Biochemist: The target is an RNA-binding S4 domain-containing protein from Sphingobium: MADSAPAGNHGPSLRIDKFLWFARLAKSRSMAQKMAEDGHIRLNGRRIERAHSPVRAGDLITFPHPSGVRVVRVVQLPGRRGPAPEAQTCYEELKLGN

The starting design is a 74-residue minibinder: MEIFKVRAYEYRWKGKTYLVIMKNLPGEDGPEVKPKVVLLKPEKIILETKDGKYRVVKMTRIGDIYDVEVEKIQ

Modelled complex:
Amino acid sequence: MADSAPAGNHGPSLRIDKFLWFARLAKSRSMAQKMAEDGHIRLNGRRIERAHSPVRAGDLITFPHPSGVRVVRVVQLPGRRGPAPEAQTCYEELKLGN
Amino acid sequence: MEIFKVRAYEYRWKGKTYLVIMKNLPGEDGPEVKPKVVLLKPEKIILETKDGKYRVVKMTRIGDIYDVEVEKIQ
């Protein structure tokens, strides 16, 4: 699998609380903010402490969910909290496996 | 015996420890492995590479990189 887009600290970004809320990975923006502020989110392996931490395409996010721990790779940044099919196009989920 | 260098981090949540396996950064040693998340039970971890699948025998954490002793499965 080849990555064609650059990753890093440049290019378009979205606050992690908005990303999680827009992508329907959190039920509310407040829940996303709390997860980040409580130190429950990893971004590319780093623990983040702020809800406004920037997220870019290609980033890997690890976070808790009622169904367990979820890990998603950002495919594209949503511009709004749209319907679930639109939200699902924004990420690819890494399933728990062996 | 083969030893892979694999970028990964441990994530602890509600009494379980997971290993999140990531891509190595450009220029790092080690094969390109498929990212995945697993429970941290080394004997049950399978690494997927372009050259095939490998069973983990032993892991040693060195910062953000693990030295992973492996056996090819197929």
């Amino acid at each position: 699998m080849a990555d064609s887009a650059p990753a890093g600290n440049h290019g378009p970004s979205l606050r992690i609380d908005k990303f999680l809320w827009f992508a329907r990975l959190a039920k509310s923006r407040s829940m996303a903010q709390k997860m980040a502020e409580d130190g429950h989110i990893r971004l590319n392996g780093r623990r983040i402490e702020r809800a406004h931490s920037p997220v870019r395409a290609g980033d890997l996010i690890t976070f808790p969910h009622p169904s367990g721990v979820r890990v998603v790779r950002v495919v594209q940044l949503p511009g709004r909290r749209g319907p679930a099919p639109e939200a699902q196009t924004c990420y690819e989920e890494l399933k728990l496996g062996n | 015996m083969e030893i892979f260098k694999v970028r990964a981090y441990e994530y602890r949540w509600k009494g379980k420890t997971y290993l999140v396996i990531m891509k190595n950064l450009p220029g790092e040693d080690g094969p390109e492995v498929k990212p995945k998340v697993v429970l941290l039970k080394p004997e049950k971890i399978i690494l997927e590479t372009k050259d095939g699948k490998y069973r983990v025998v032993k892991m040693t954490r060195i910062g953000d990189i693990y030295d992973v002793e492996v056996e090819k499965i197929q």

Where do they meet?

Structural biologist: The binder covers target strands bearing Arg42, Leu60, Thr62, Pro64, Val69 and Val71, neighbouring loops, and the tail from Leu94 to Asn98. All the structures and binding outcomes here are computational estimates, and none has been measured.

Biochemist: What happens with Tyr11 to Gln, Val37 to Leu and Val38 to Gln in the binder?

Structural biologist: Tyr11 hydrogen-bonds to the target's His40 backbone and lies against Arg42, Thr62 and Val69. Val37 touches target Val71, Leu94 and Leu96, and both valines meet Gly97. The variant ranks worse, so the start remains the incumbent, the design each variant is built on. Gln11 adds a hydrogen bond to target Arg42 and Leu37 trades Leu94 for Val69, while Gln38 only grazes the tail. No single substitution can be blamed.

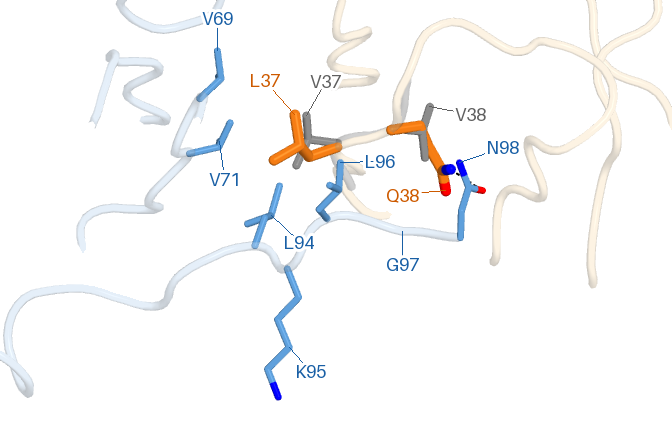
Val37 to Leu and Val38 to Gln near target Val71, Leu96 and Gly97, with old side chains gray, new ones orange and target residues blue. Dashes in these pictures mark polar contacts in a single prediction; the discussion ignores those that don't recur across predictions.

Biochemist: And Val20 to Glu?

Structural biologist: Val20, in strand 2, rests on target Val71. Predicted binding is far weaker, and no reliable complex emerges. Burying a charge against that hydrophobic side chain is probably costly.

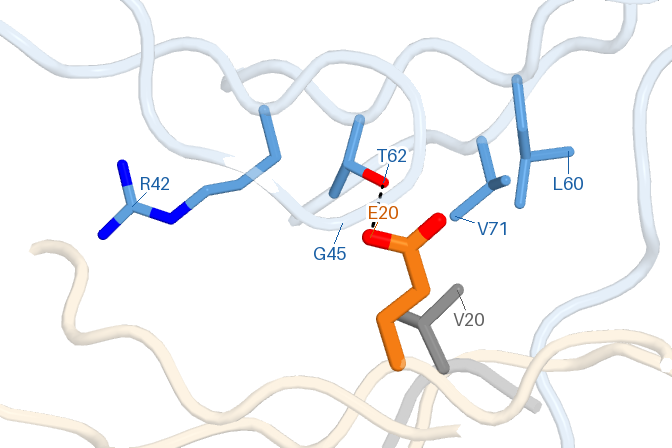
Val20 to Glu near target Leu60, Thr62 and Val71.

Biochemist: What about Tyr11 to Trp, Val20 to Ser and Pro35 to Leu?

Structural biologist: Tyr11 spans the target patch around Thr62, Val20 meets Val71, and loop residue Pro35 brushes Leu94. This ranks far worse, with no dependable placement. Crowding at 11 or lost hydrophobic contact at 20 could contribute.

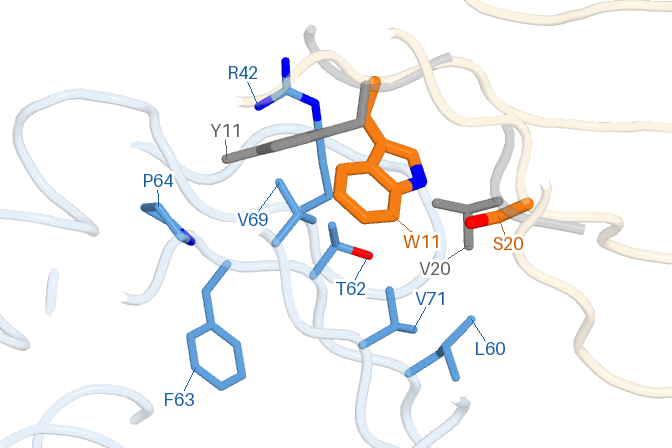
Tyr11 to Trp and Val20 to Ser, overlaid on the earlier pose, near target Thr62, Val69 and Val71.

Biochemist: How does Lys36 to Val fare?

Structural biologist: Lys36, in strand 3, hydrogen-bonds to the target's Asn98 backbone. The ranking is essentially unchanged. Val36 hardly reaches the tail, but binder Leu39 gains a backbone hydrogen bond to Asn98, perhaps compensating.

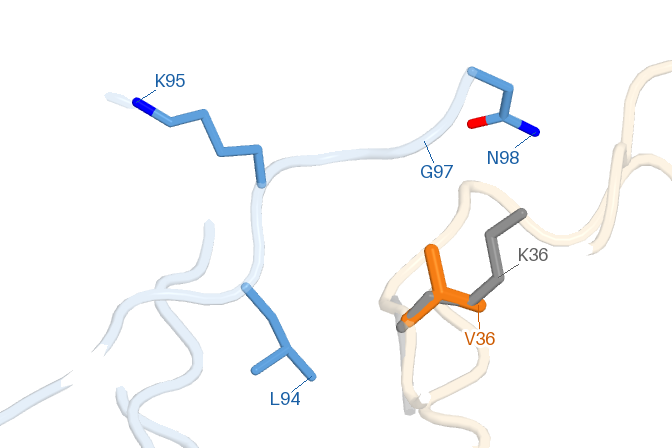
Lys36 to Val near target Leu94, Lys95, Gly97 and Asn98.

Biochemist: And Lys36 to His?

Structural biologist: This replaces the same lysine bonded to target Asn98, and predicted binding is far weaker. His36 skims the tail, no replacement bond appears, and binder Val37 loses target Leu94. Valine also gives up the lysine's bond, so that loss alone cannot explain the drop.

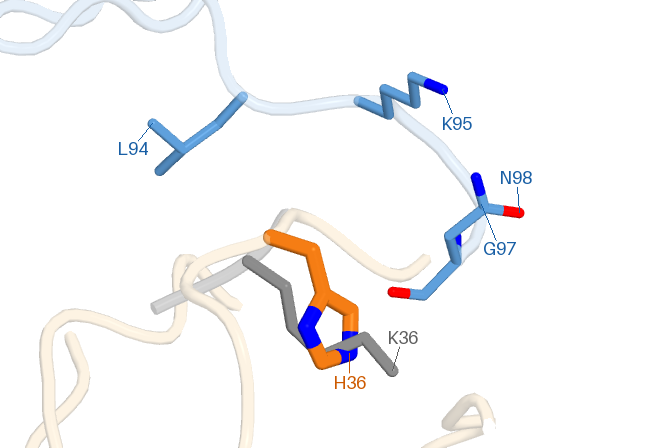
Lys36 to His near target Leu94, Lys95, Gly97 and Asn98.

Biochemist: What does Tyr18 to Ile do?

Structural biologist: Tyr18, in strand 2, covers target Val69 and Leu96. The variant ranks about the same and is not kept. Ile18 retains Val69 while binder Leu39 picks up Leu96, so the ring seems dispensable.

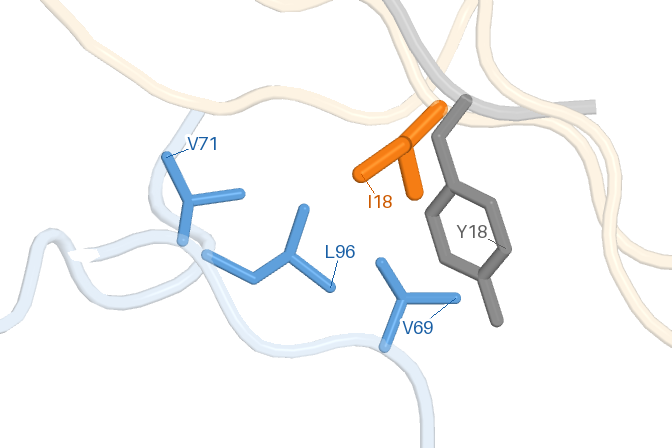
Tyr18 to Ile near target Val69, Val71 and Leu96.

Biochemist: What about Lys36 to Arg, Val38 to Tyr and Leu39 to Phe?

Structural biologist: Along the target's tail, Lys36 bonds to Asn98, Val38 touches Gly97 and Leu39 grazes Leu96. This ranks better and becomes the incumbent. Arg36 makes little contact, but Tyr38 lies against Gly97 and Asn98, while Phe39 covers Leu96 and Asn98 and forms a backbone hydrogen bond to the latter. The broad rings plausibly hold the tail better, though no substitution is isolated.

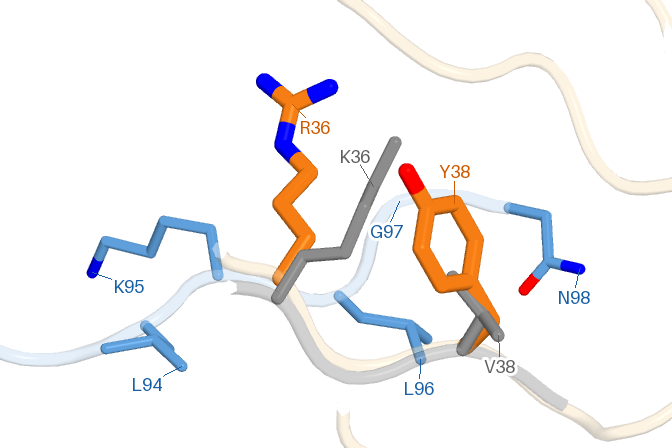
Val38 to Tyr and Lys36 to Arg beside target Leu94 through Asn98.

Biochemist: On that background, what about Tyr11 to Gln alone?

Structural biologist: Tyr11, in strand 1, bonds to the target's His40 backbone and contacts His40, Arg42, Thr62 and Val69. The variant ranks far worse. Gln11 keeps Thr62 and Val69 and hydrogen-bonds to Arg42, but loses His40. A new polar bond apparently cannot replace the ring's reach and surface.

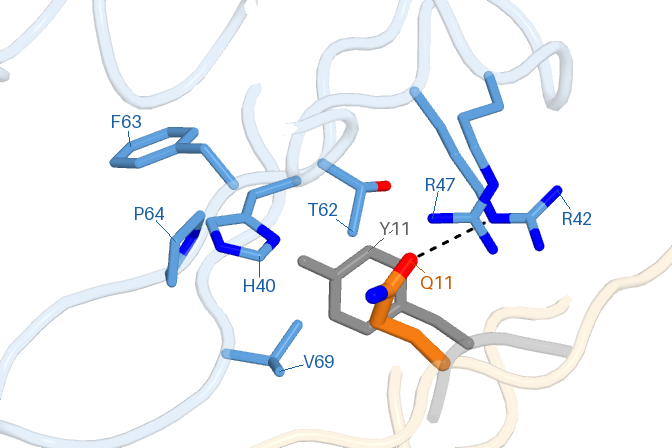
Tyr11 to Gln near target His40, Arg42, Thr62 and Val69.

Biochemist: And Tyr9 to Asn, Ile21 to Trp and Arg36 to Lys?

Structural biologist: Tyr9 touches target Gly45 and Leu60 and hydrogen-bonds to Thr62, while Ile21 and Arg36 brush the tail. Predicted binding is far weaker. Asn9 keeps only Gly45, Trp21 has no lasting contact, and although Lys36 meets Gly97, binder Tyr38 and Phe39 lose Asn98. Removing the ring at 9 may be part of the cost.

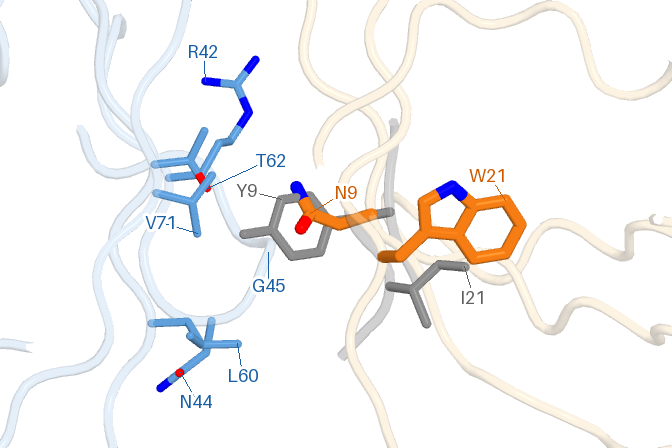
Tyr9 to Asn and Ile21 to Trp with target Gly45, Leu60 and Thr62.

Biochemist: How about Tyr9 to Phe?

Structural biologist: That removes the hydroxyl from the tyrosine bonded to target Thr62. Predicted binding is stronger, making this the incumbent. Phe9 settles against target Arg42, Gly45 and Thr62, suggesting that ring packing matters more here than the hydrogen bond, which may not repay taking a hydroxyl out of water.

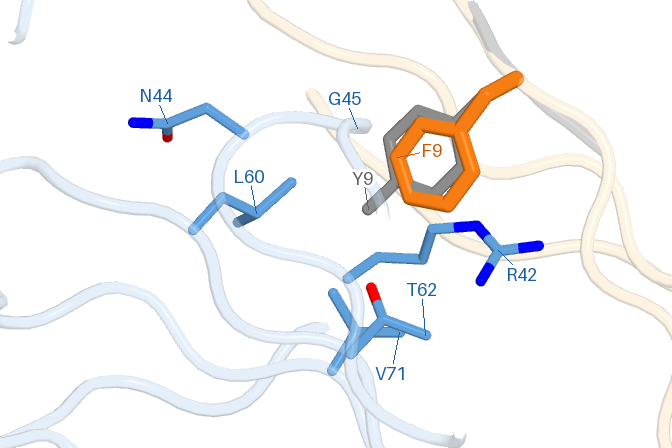
Tyr9 to Phe near target Arg42, Gly45 and Thr62.

Biochemist: What follows from Phe9 to Tyr, Trp13 to Phe and Lys44 to Asp?

Structural biologist: Phe9 has those contacts, Trp13 covers target His40, Pro64 and Val69, and loop residue Lys44 makes a backbone hydrogen bond to Asn98. This ranks far worse. Tyr9 regains its Thr62 bond, Phe13 loses Val69, and Asp44 scarcely meets Asn98. The reversal at 9 probably hurts, and the others may add to it.

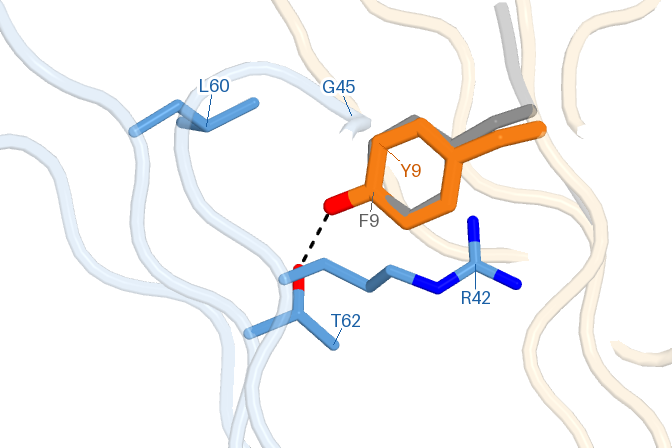
Phe9 to Tyr near target Arg42, Gly45, Leu60 and Thr62.

Biochemist: And Tyr11 to Leu, Trp13 to Thr and Phe39 to Ser?

Structural biologist: Tyr11 and Trp13 share target His40 and Val69, while Phe39 holds Leu96 and Asn98. Predicted binding becomes far weaker. The binder shifts, Leu11 and Thr13 both lose His40, and Ser39 only skims the tail. Those rings probably help seat the binder.

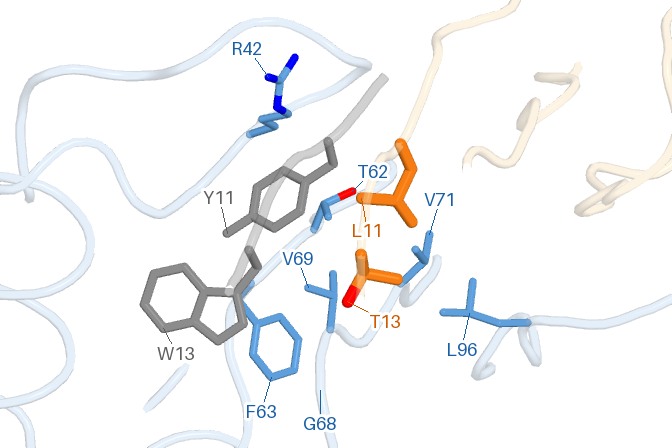
Tyr11 to Leu and Trp13 to Thr near target Thr62, Val69 and Leu96.

Biochemist: What about Val37 to Ala?

Structural biologist: Val37 nestles against target Val71 and Leu96, and its backbone pairs with that of Gly97. The variant ranks far worse and cannot be placed reliably. Alanine could make the same backbone bond, so the missing hydrophobic bulk is the likely cause.

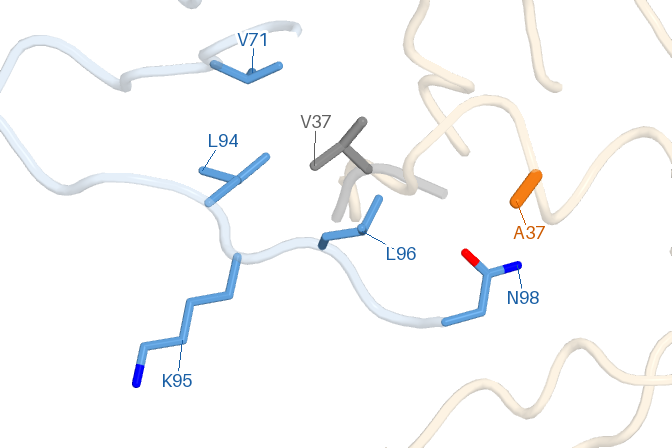
Val37 to Ala, overlaid on the earlier pose, near target Val71 and Leu96.

Biochemist: And Val20 to Tyr, Val37 to Ser and Tyr38 to Ser?

Structural biologist: Both valines contact target Val71, and Tyr38 lies along Gly97 and Asn98. Predicted binding is far weaker, and the arrangement is uncertain. Tyr20 may crowd the interface while the serines strip away nonpolar surface.

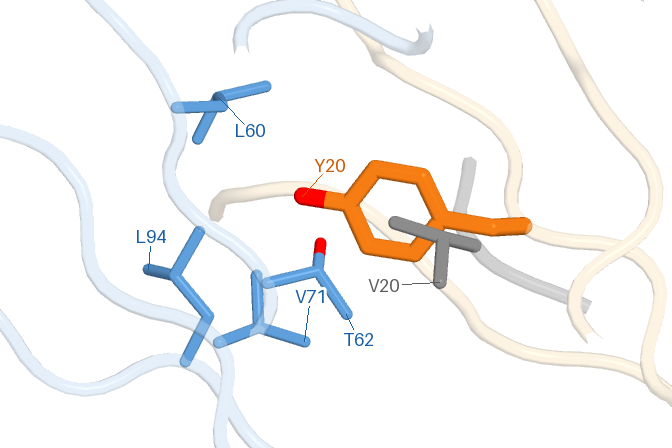
Val20 to Tyr near target Leu60, Thr62, Val71 and Leu94.

Biochemist: How does Ile45 to Val fare?

Structural biologist: Ile45, in strand 4, only grazes target Asn98. This ranks worse. Val45 makes no persistent contact, and despite gains elsewhere, binder Met22 loses target Leu60 and Phe39 its bond to Asn98. The effect looks indirect.

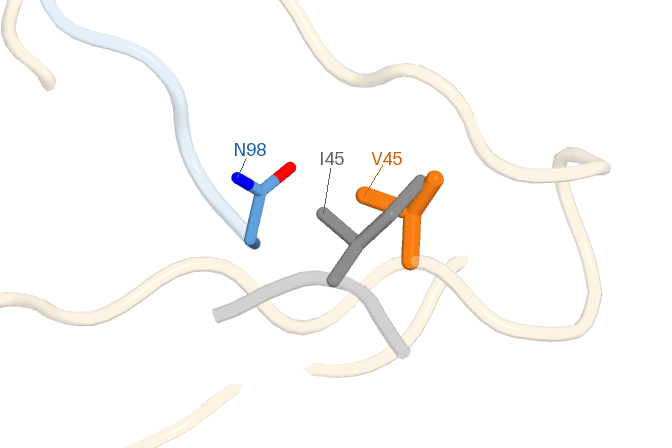
Ile45 to Val with target Asn98.

Biochemist: What about Trp13 to Thr, Tyr18 to Ile and Val37 to Tyr?

Structural biologist: Trp13 covers target His40, Pro64 and Val69, Tyr18 touches Val69, and Val37 meets Val71, Leu96 and Gly97. Predicted binding is weaker. Ile18 keeps its contact and Tyr37 adds target Leu94 and Lys95, including a backbone bond, but Thr13 hardly reaches anything. Losing tryptophan may outweigh those gains.

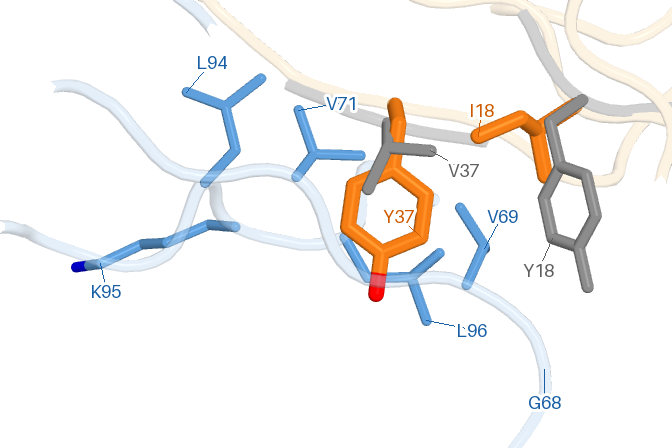
Val37 to Tyr and Tyr18 to Ile near target Val69, Val71, Lys95 and Leu96.

Biochemist: And Ile45 to Leu?

Structural biologist: The isoleucine again has just its glancing contact with target Asn98. The variant ranks far worse. Leu45 has no stable contact, and binder Arg36, Tyr38 and Phe39 each lose a tail interaction. Ile45 may support strand 3, but its own contacts do not explain so large a drop.

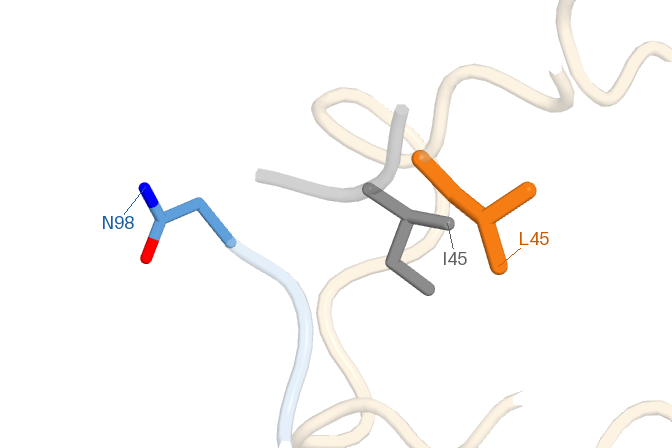
Ile45 to Leu with target Asn98.

Biochemist: What does Lys23 to Ala do?

Structural biologist: Lys23 sits in a loop without consistent target contact. Predicted binding is far weaker. Ala23 is equally detached, yet the binder shifts, losing interactions with target Val69, Gly97 and Asn98. The contacts do not reveal why it moves.

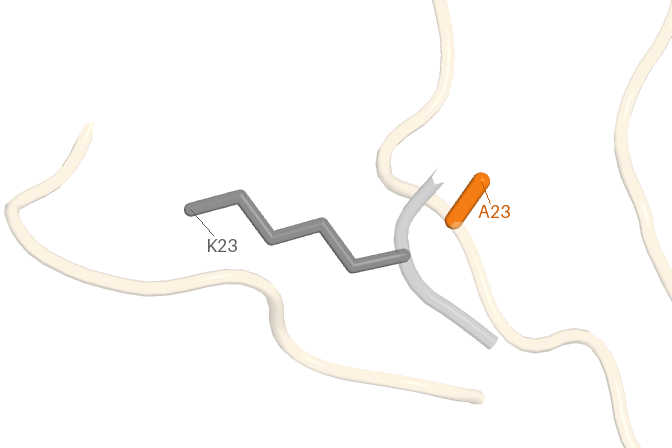
Lys23 to Ala, with no target residue close enough to draw.

Biochemist: And Tyr11 to Arg, Arg36 to Pro and Lys41 to Glu?

Structural biologist: Tyr11 lies against target Arg42 and its neighbours, Arg36 touches Gly97, and Lys41 brushes Asn98. This ranks far worse, with no trustworthy pose. Arg11 might repel target Arg42, and proline could distort strand 3.

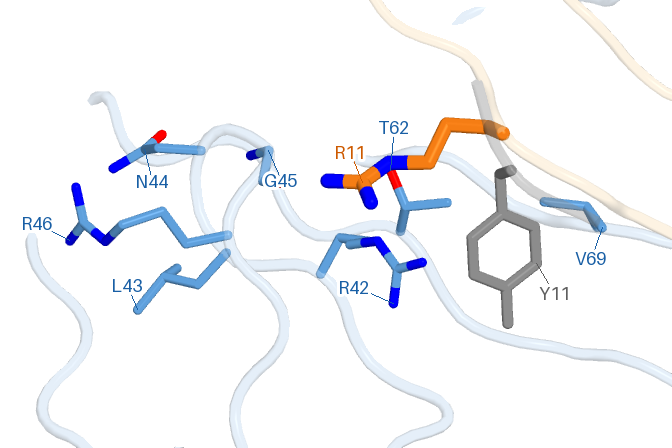
Tyr11 to Arg, overlaid on the earlier pose, near target Arg42, Thr62 and Val69.

Biochemist: Which design ranks best overall?

Structural biologist: The one carrying Tyr9 to Phe, Lys36 to Arg, Val38 to Tyr and Leu39 to Phe. It ranks far better than the start and has a confidently predicted interface: MEIFKVRAFEYRWKGKTYLVIMKNLPGEDGPEVKPRVYFLKPEKIILETKDGKYRVVKMTRIGDIYDVEVEKIQ

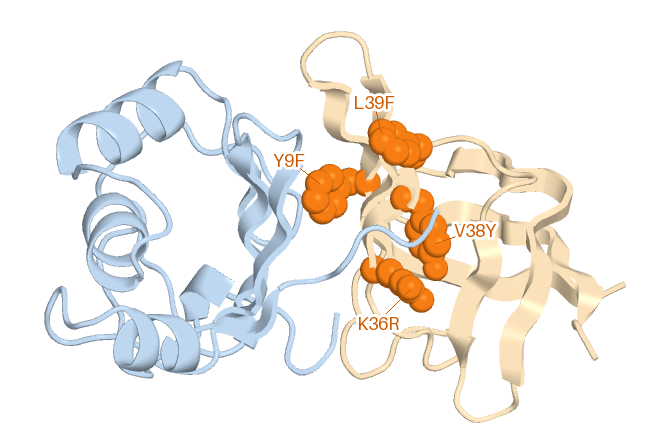
The final complex, with the target pale blue, the binder pale orange and side chains that differ from the start as orange spheres.

Biochemist: So what does this target want from a binder?

Structural biologist: The predictions favor an aromatic row on binder strand 1: Phe9 against target Arg42, Gly45 and Thr62, Tyr11 reaching the His40 backbone, and Trp13 over Pro64, though that tryptophan is only ever changed alongside other residues. They favor compact hydrophobic valines at binder positions 20 and 37 against target Val71, with the backbone of 37 paired to Gly97. Along the target's tail, they favor binder Arg36, Tyr38 and Phe39 as a set. In the starting design, isoleucine at 18 and valine at 36 are each tolerated.

They disfavor glutamate at binder position 20, alanine at 37, histidine at 36 and trading the strand 1 rings for smaller polar side chains, even when a new hydrogen bond forms. They also favor keeping binder Lys23 and Ile45, where substitutions weaken predicted binding despite little direct contact with the target.